A tryptophan, with its broad double ring, sat on a helix of the target, a DUF2867 domain-containing protein from Verminephrobacter aporrectodeae. It shared a helical site with a second tryptophan, other hydrophobic side chains and several lysines and arginines. Variants of an 85-residue minibinder were compared against this surface, each made from the best design so far, called the parent. All structures and effects on binding were computed predictions, and none was measured.

The target sequence: MDQNPEKKPSMAYGALPDNSMIREEGRDFSYVDTCTVLINRQDIANWELVAGFFHSTPKWFDFLAKLRDRVVWFFRLKTASGDPKRILPPYLPGQQIGFFQVIKLSDRGVLLGQDDKHLDFRTSLMMMPHPTGTVLAVSTAVETKNLLGRVYFAIVGPIHRWMVPVLLKGMVRVIEERALPPDFYANTK

The starting binder: MSEMERRIERFVRKLNELAEEIVEFALEETGDVEGAREMARQLSQGISAKAAKDRGAPEKLSEELMEEAEELLRIAYETFKEAFQ

Predicted starting complex, target first:
């Protein structure tokens, strides 16, 4: 009698939530997707979304990050700052974490992103109440601004879309099990 | 058929070649045949449709912009080789 008690998280691509911070910006992004998952935990703080996001990136994210670094270096753009996995809360609007800037924080979620001359992107991590937990919606929005941005996104976009469910699975685990390094929990009462 | 249109067609072909190598490597790393097939479908559709649609974009496909796009693709290919080989 071999049973697997672990439930696979139910993940679904769907519409951008009506209350998404991406909608609040009022921008006309050329690409938007949203993937949702149920987290079996309530009272999740917005800093846990940020830390969980950066600690749950899959291996293919390393390729995307390295590609981004080389494009930035070659075209003389601003480089990323710091190791995202070592930046402890509290997080503040305007703070740079790797290639992402914290644009907005609220009780319901976080808006991350970056603008540059080729491409603007946003990642929204939004929490929605559920009777048995919290629904996390991860939305990605992109506006390409020139041919180079369009070429870059043609390469990156499909890979990113494939990787979002992997990211969400990691975030569910990290948040439900409180699996961040101990330093992250030390000052967060 | 303009010279720029032929250059764009070659560029799109090279994008598709890179996509095929990425998918092949993902399959070798994960052993997930169904996941690799889905990734290949999404990469191929995104690259082909996006690049072709952008070919129809209005002005200013200058040789300078095309050279920069080709250099970006070269950088992407080299980065992939270093990351996964």

In our computational screen, the binder replacement K50V was predicted to strengthen binding greatly. The starting design could not be placed reliably on the target, whereas this variant docked with V50, on helix 2, against the target's R150 and V151. A lysine there would probably have been repelled by the arginine, while valine offered a small, uncharged surface. This variant became the parent.

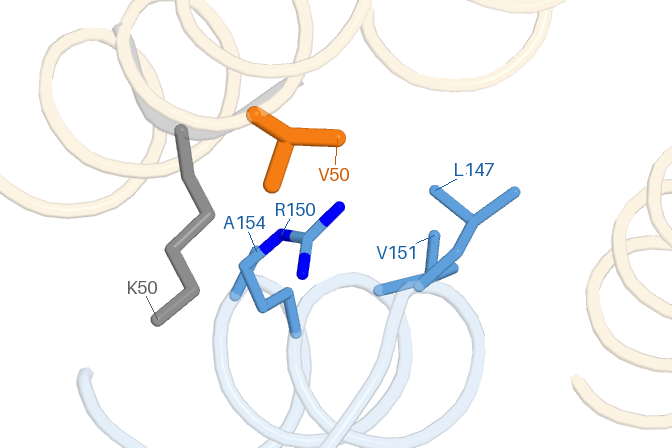
K50V near target L147, R150, V151 and A154, with the old binder overlaid on the new pose, the old side chain gray, the new one orange and target residues blue. The close-ups each come from a single predicted structure, whose polar contacts are dashed; the text goes by what most predictions agree on, which may be fewer bonds.

The binder with D54M and I75F fell far below the parent in predicted binding. On helix 2, D54 had formed a salt bridge with target R150, while methionine only grazed target L147. On helix 3, position 75 moved from the target's R70 and F74 to its K66, L67 and R70. The whole binder shifted, and helix 1 lost contacts with target W60, V151 and I155. Either replacement could have been responsible, and neither was kept.

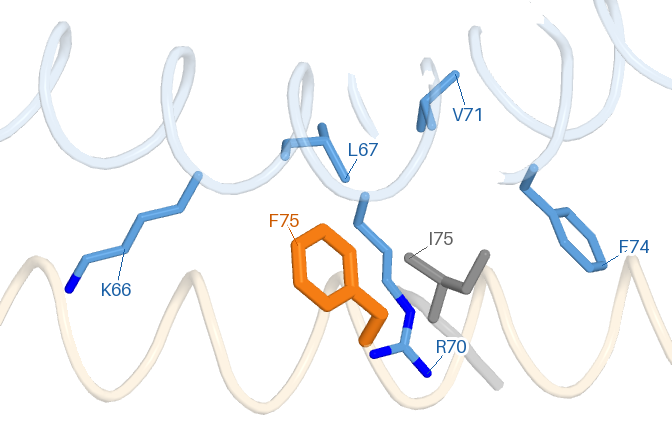
I75F among target K66, L67, R70 and F74.

My guess, from the modelling, was that M39I weakened binding. M39, on helix 2, had lain against the target's P158 and W162. Isoleucine reached only W162, which also lost its contact with binder A26. The longer, more flexible methionine seemed better able to span this spot, and it stayed.

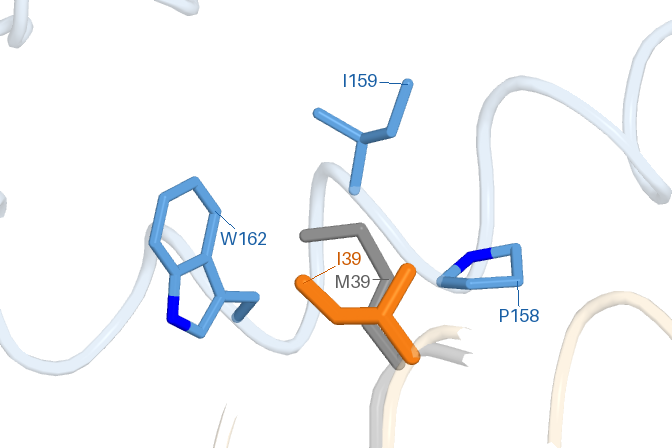
M39I beside target P158, I159 and W162.

According to the structural model, Q42F sharply decreased binding. Glutamine, on helix 2, had rested on target P158, and the ring added the target's Y31, F153, G157 and R161. Elsewhere, binder E38 gained a salt bridge to target R161, while binder L43 left target I155. These contacts did not readily explain so large a drop, and the variant was set aside.

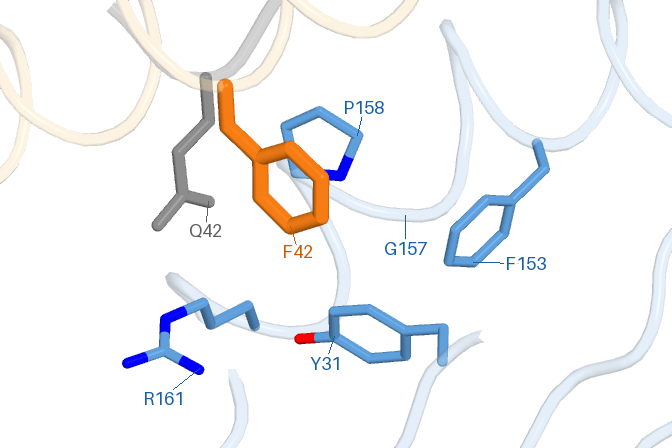
Q42F with target Y31, F153, G157, P158 and R161.

What E71Q and F80I did together, basically, was reduce predicted binding. Both sat on helix 3, where position 71 touched target F74 before and after. F80 had met the target's W60 and F63, but isoleucine kept only F63, and binder I22, F25 and A26 lost their packing on W60. Removing a ring may have unsettled this aromatic cluster, though the replacements were not tested separately. The parent stood.

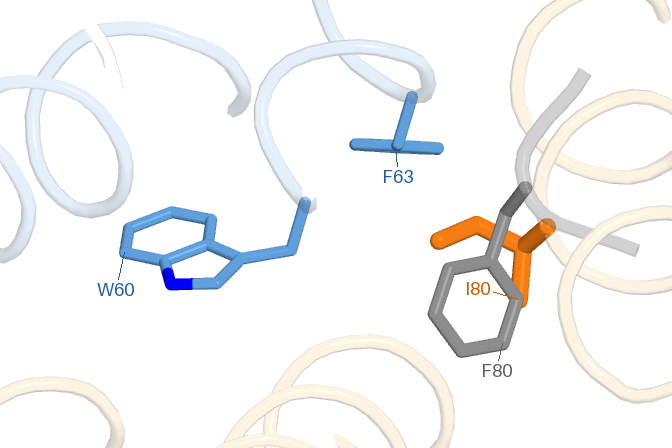
F80I next to target W60 and F63.

Our screen predicted much weaker binding for L72V with F84W, both on helix 3. L72 had nestled among the target's V71, L148, V151 and Y152, and the shorter valine gave up V151 and Y152 while picking up F75. Binder F84 had covered target K59, W60 and F63, whereas tryptophan met only W60. One side chain may have been too small and the other too bulky, and both were dropped.

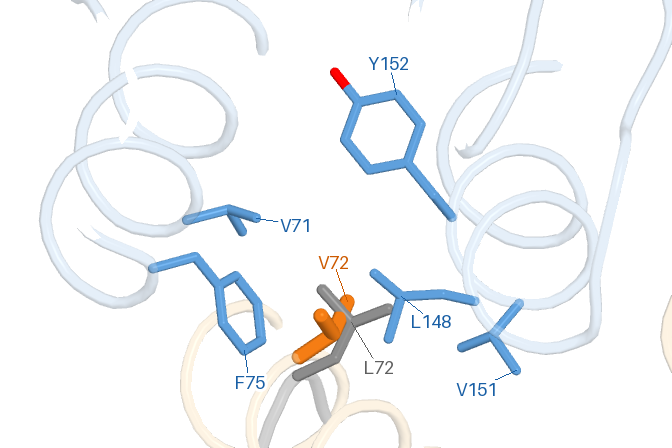
L72V amid target V71, F75, L148, V151 and Y152.

The binder with F25M and L43P was predicted to underperform the parent badly. Position 25, on helix 1, stayed against target W60. L43 had touched the target's I155 and P158, but proline kept only P158, and the neighbouring binder Q42 lost its contact there. Proline lacks the backbone hydrogen that a helix relies on, so a distorted helix 2 was a plausible cause. The pair went no further.

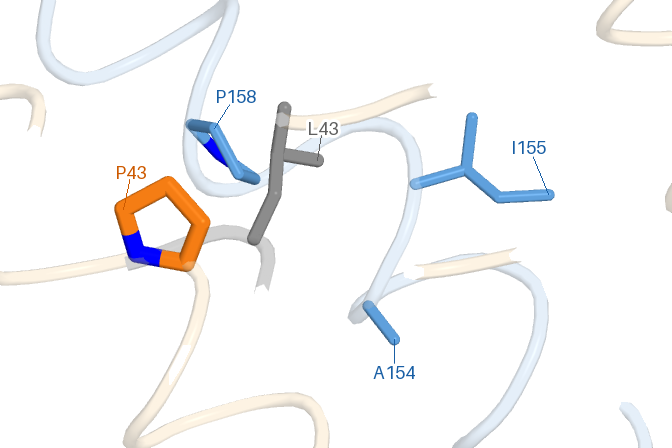
L43P facing target A154, I155 and P158.

Going by the prediction, my guess was that E29A with I75Y weakened binding. Alanine removed the hydrogen bond from E29, on helix 1, to target W60. Tyrosine at 75, like phenylalanine earlier, left the target's F74 for its K66 and L67 while staying on R70. That suggested a ring fitted poorly there, although the lost hydrogen bond could also have mattered. The parent was retained.

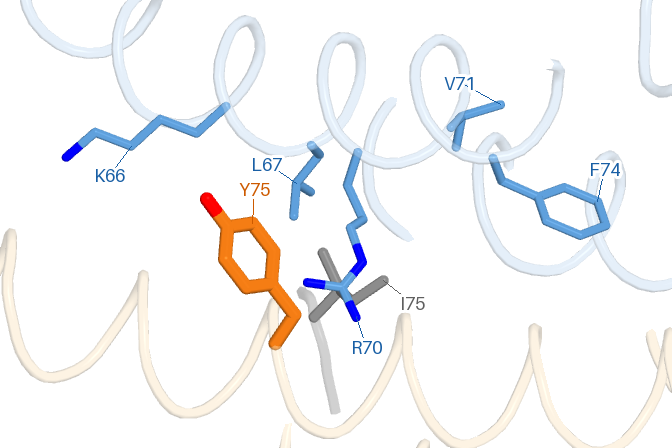
I75Y alongside target K66, L67, R70 and F74.

In the structural model, L18P with K53W decreased binding severely. L18, on helix 1, had only brushed target I155, and K53, on helix 2, had lain against target R150 despite their like charges. The variant had no dependable docked position, so its contacts could not be read, and it was discarded. Proline may have broken helix 1, but the bulky tryptophan could not be ruled out.

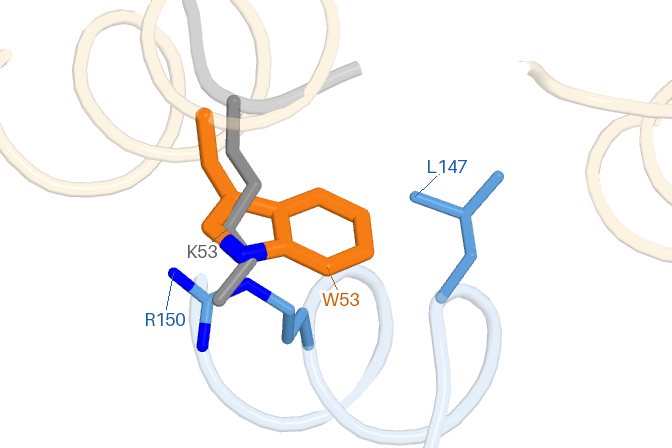
K53W with target L147 and R150.

What F80Y did, basically, was cut predicted binding steeply. Like isoleucine before it, tyrosine kept target F63 and lost target W60, and binder A76 also came away from target L67. The only addition was a hydroxyl, which suggested that this hydrophobic spot had little tolerance for extra length or polarity. Phenylalanine stayed.

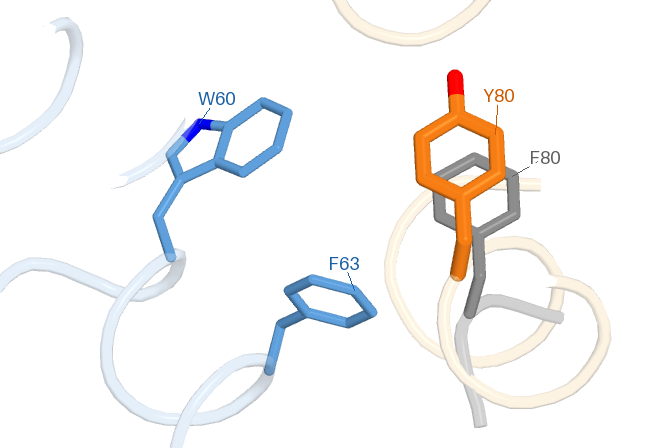
F80Y beside target W60 and F63.

In our screen, L43N with D54M was predicted to strengthen binding. Asparagine kept target P158 and let go of target I155, which binder A76 now touched. Methionine traded the salt bridge with target R150 for packing on target L147, a natural hydrophobic partner. Neither replacement could be credited alone, but the pair became the new parent. In hindsight, I75F looked the likelier culprit in the earlier D54M variant, and lost I155 contact looked insufficient to explain the L43P variant.

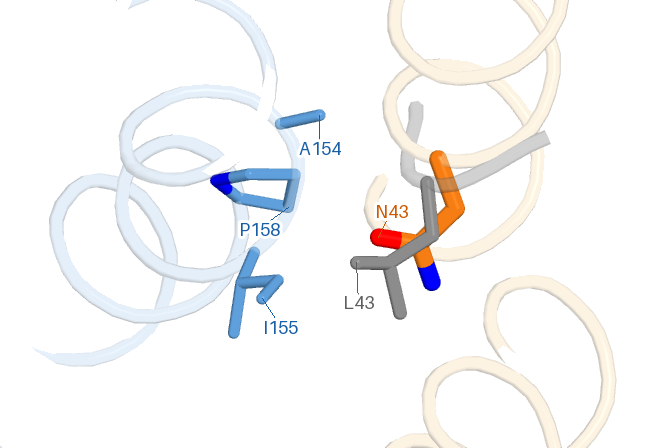
L43N near target A154, I155 and P158.

The binder with E82K roughly matched the new parent in predicted binding. On helix 3, a salt bridge to target R70 gave way to neighbouring positive charges, while binder L18 gained contact with target I155. The salt bridge apparently contributed little, perhaps because water screened it. The replacement was not carried forward.

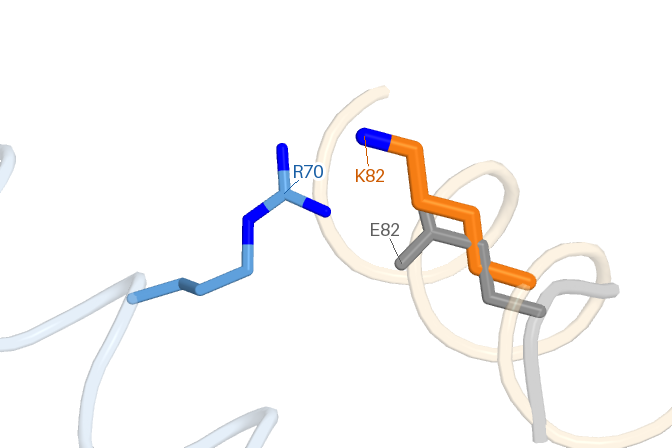
E82K opposite target R70.

My guess from the model was that L18F left binding about the same. Both side chains only skimmed target I155, so the position probably lay at the margin of the interface. Binder F80 regained a contact with target W60 that the parent had lost, without clear benefit, and leucine stayed.

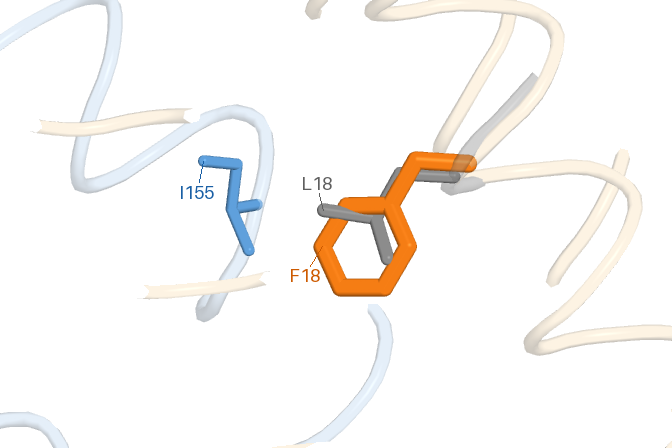
L18F and target I155.

According to the structural model, F11W left binding essentially unaffected. Either ring, on helix 1, leaned on target V151. There seemed to be room for the larger one but nothing new for it to reach, so the parent was kept.

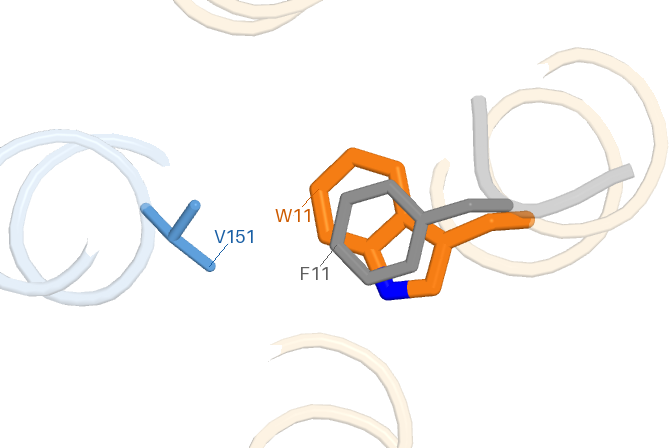
F11W next to target V151.

What G46W did, basically, was leave predicted binding as it was. Glycine, on helix 2, had hardly reached target A154, while tryptophan spread across the target's Y31, F153 and A154. The contacts did not explain why that added surface brought no gain, and it was not adopted.

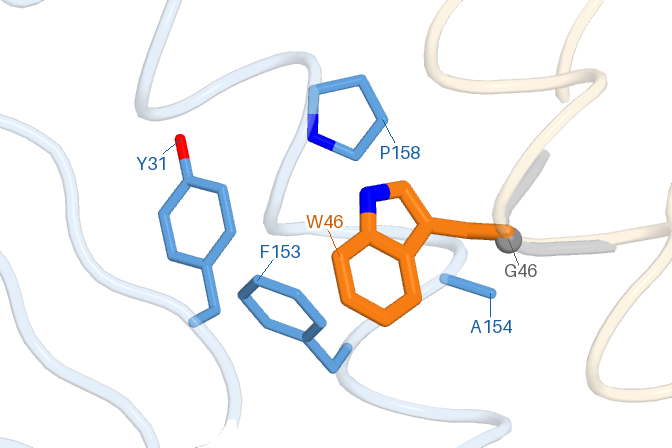
G46W with target Y31, F153, A154 and P158.

The screen predicted that G35W with E71I weakened binding. G35, on helix 2, had made only glancing contact with target W162, whereas tryptophan pressed on the target's W162 and P165. Binder position 71 stayed on target F74. Crowding by the new ring was possible, but the contacts showed no clear cause. Both replacements were dropped.

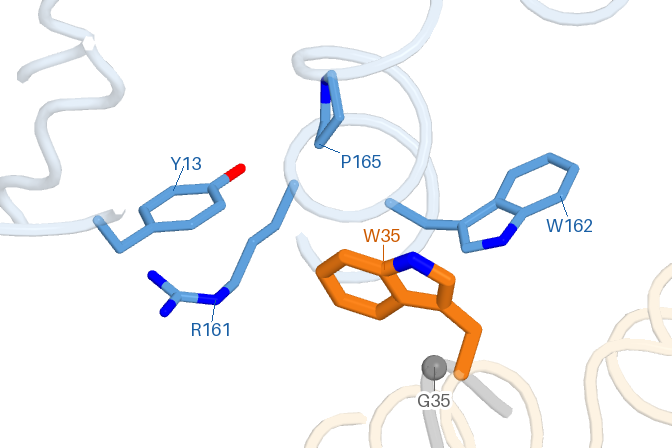
G35W near target Y13, R161, W162 and P165.

The binder with A76F and Q85S came out about level with the parent in modelled binding. A76, on helix 3, had touched the target's L67 and I155, and phenylalanine added its Y152 and V156. Position 85, at the binder's tail, had no lasting target contact in either form. The ring seemed to be accommodated without an evident advantage, and the parent remained.

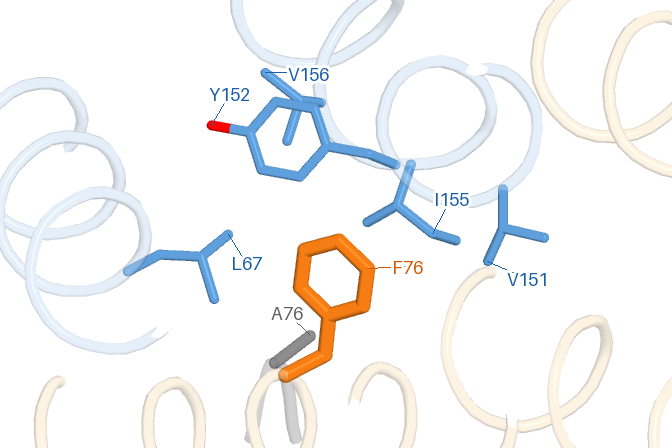
A76F among target L67, Y152, I155 and V156.

My reading of the prediction was that E71T left binding about unchanged. Glutamate had rested on target F74, and threonine made no consistent contact, so that interaction looked dispensable. This hinted that F80I and G35W, more than their partners at position 71, had caused the earlier declines. E71T was not kept.

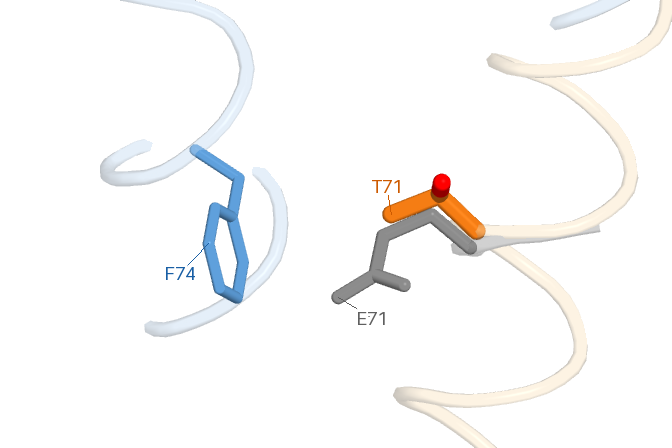
E71T beside target F74.

The best design overall carried K50V, L43N and D54M. It had a confidently modelled interface and was predicted to bind far better than the start.

Its sequence: MSEMERRIERFVRKLNELAEEIVEFALEETGDVEGAREMARQNSQGISAVAAKMRGAPEKLSEELMEEAEELLRIAYETFKEAFQ

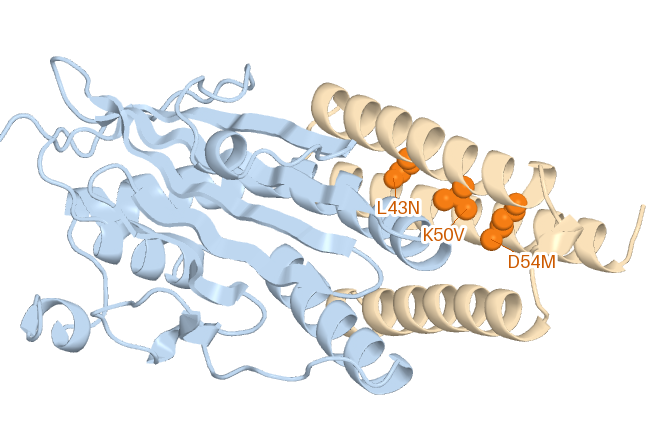
The final complex, with the target pale blue, the binder pale orange and the side chains from K50V, L43N and D54M as orange spheres.

The predictions favored, above all, a small hydrophobic valine over lysine at binder position 50, against the target's R150 and V151. Along the same helix, they favored a flexible methionine at 39 spanning target P158 and W162, glutamine over phenylalanine at 42, and asparagine at 43 paired with a methionine at 54 that reached target L147.

On helix 3, the clearest preference was for phenylalanine at 80, against target F63. Paired replacements suggested, less firmly, leucine at 72 for the target's V71, V151 and Y152, isoleucine at 75 for its R70 and F74, and phenylalanine at 84 for its K59, W60 and F63. Helix 1 completed the modelled interface, with binder I22, F25 and A26 around target W60 and binder E29 hydrogen bonding to it.

The predictions argued against isoleucine at binder position 39, phenylalanine at 42 and tyrosine at 80, and probably against rings at 35 and 75 and prolines within the helices. They were largely indifferent to bigger side chains at 11, 18, 46 and 76, and to the charges at 71 and 82. Overall, they favored hydrophobic side chains sized to fit the site, with no dependable reward for extra bulk or salt bridges.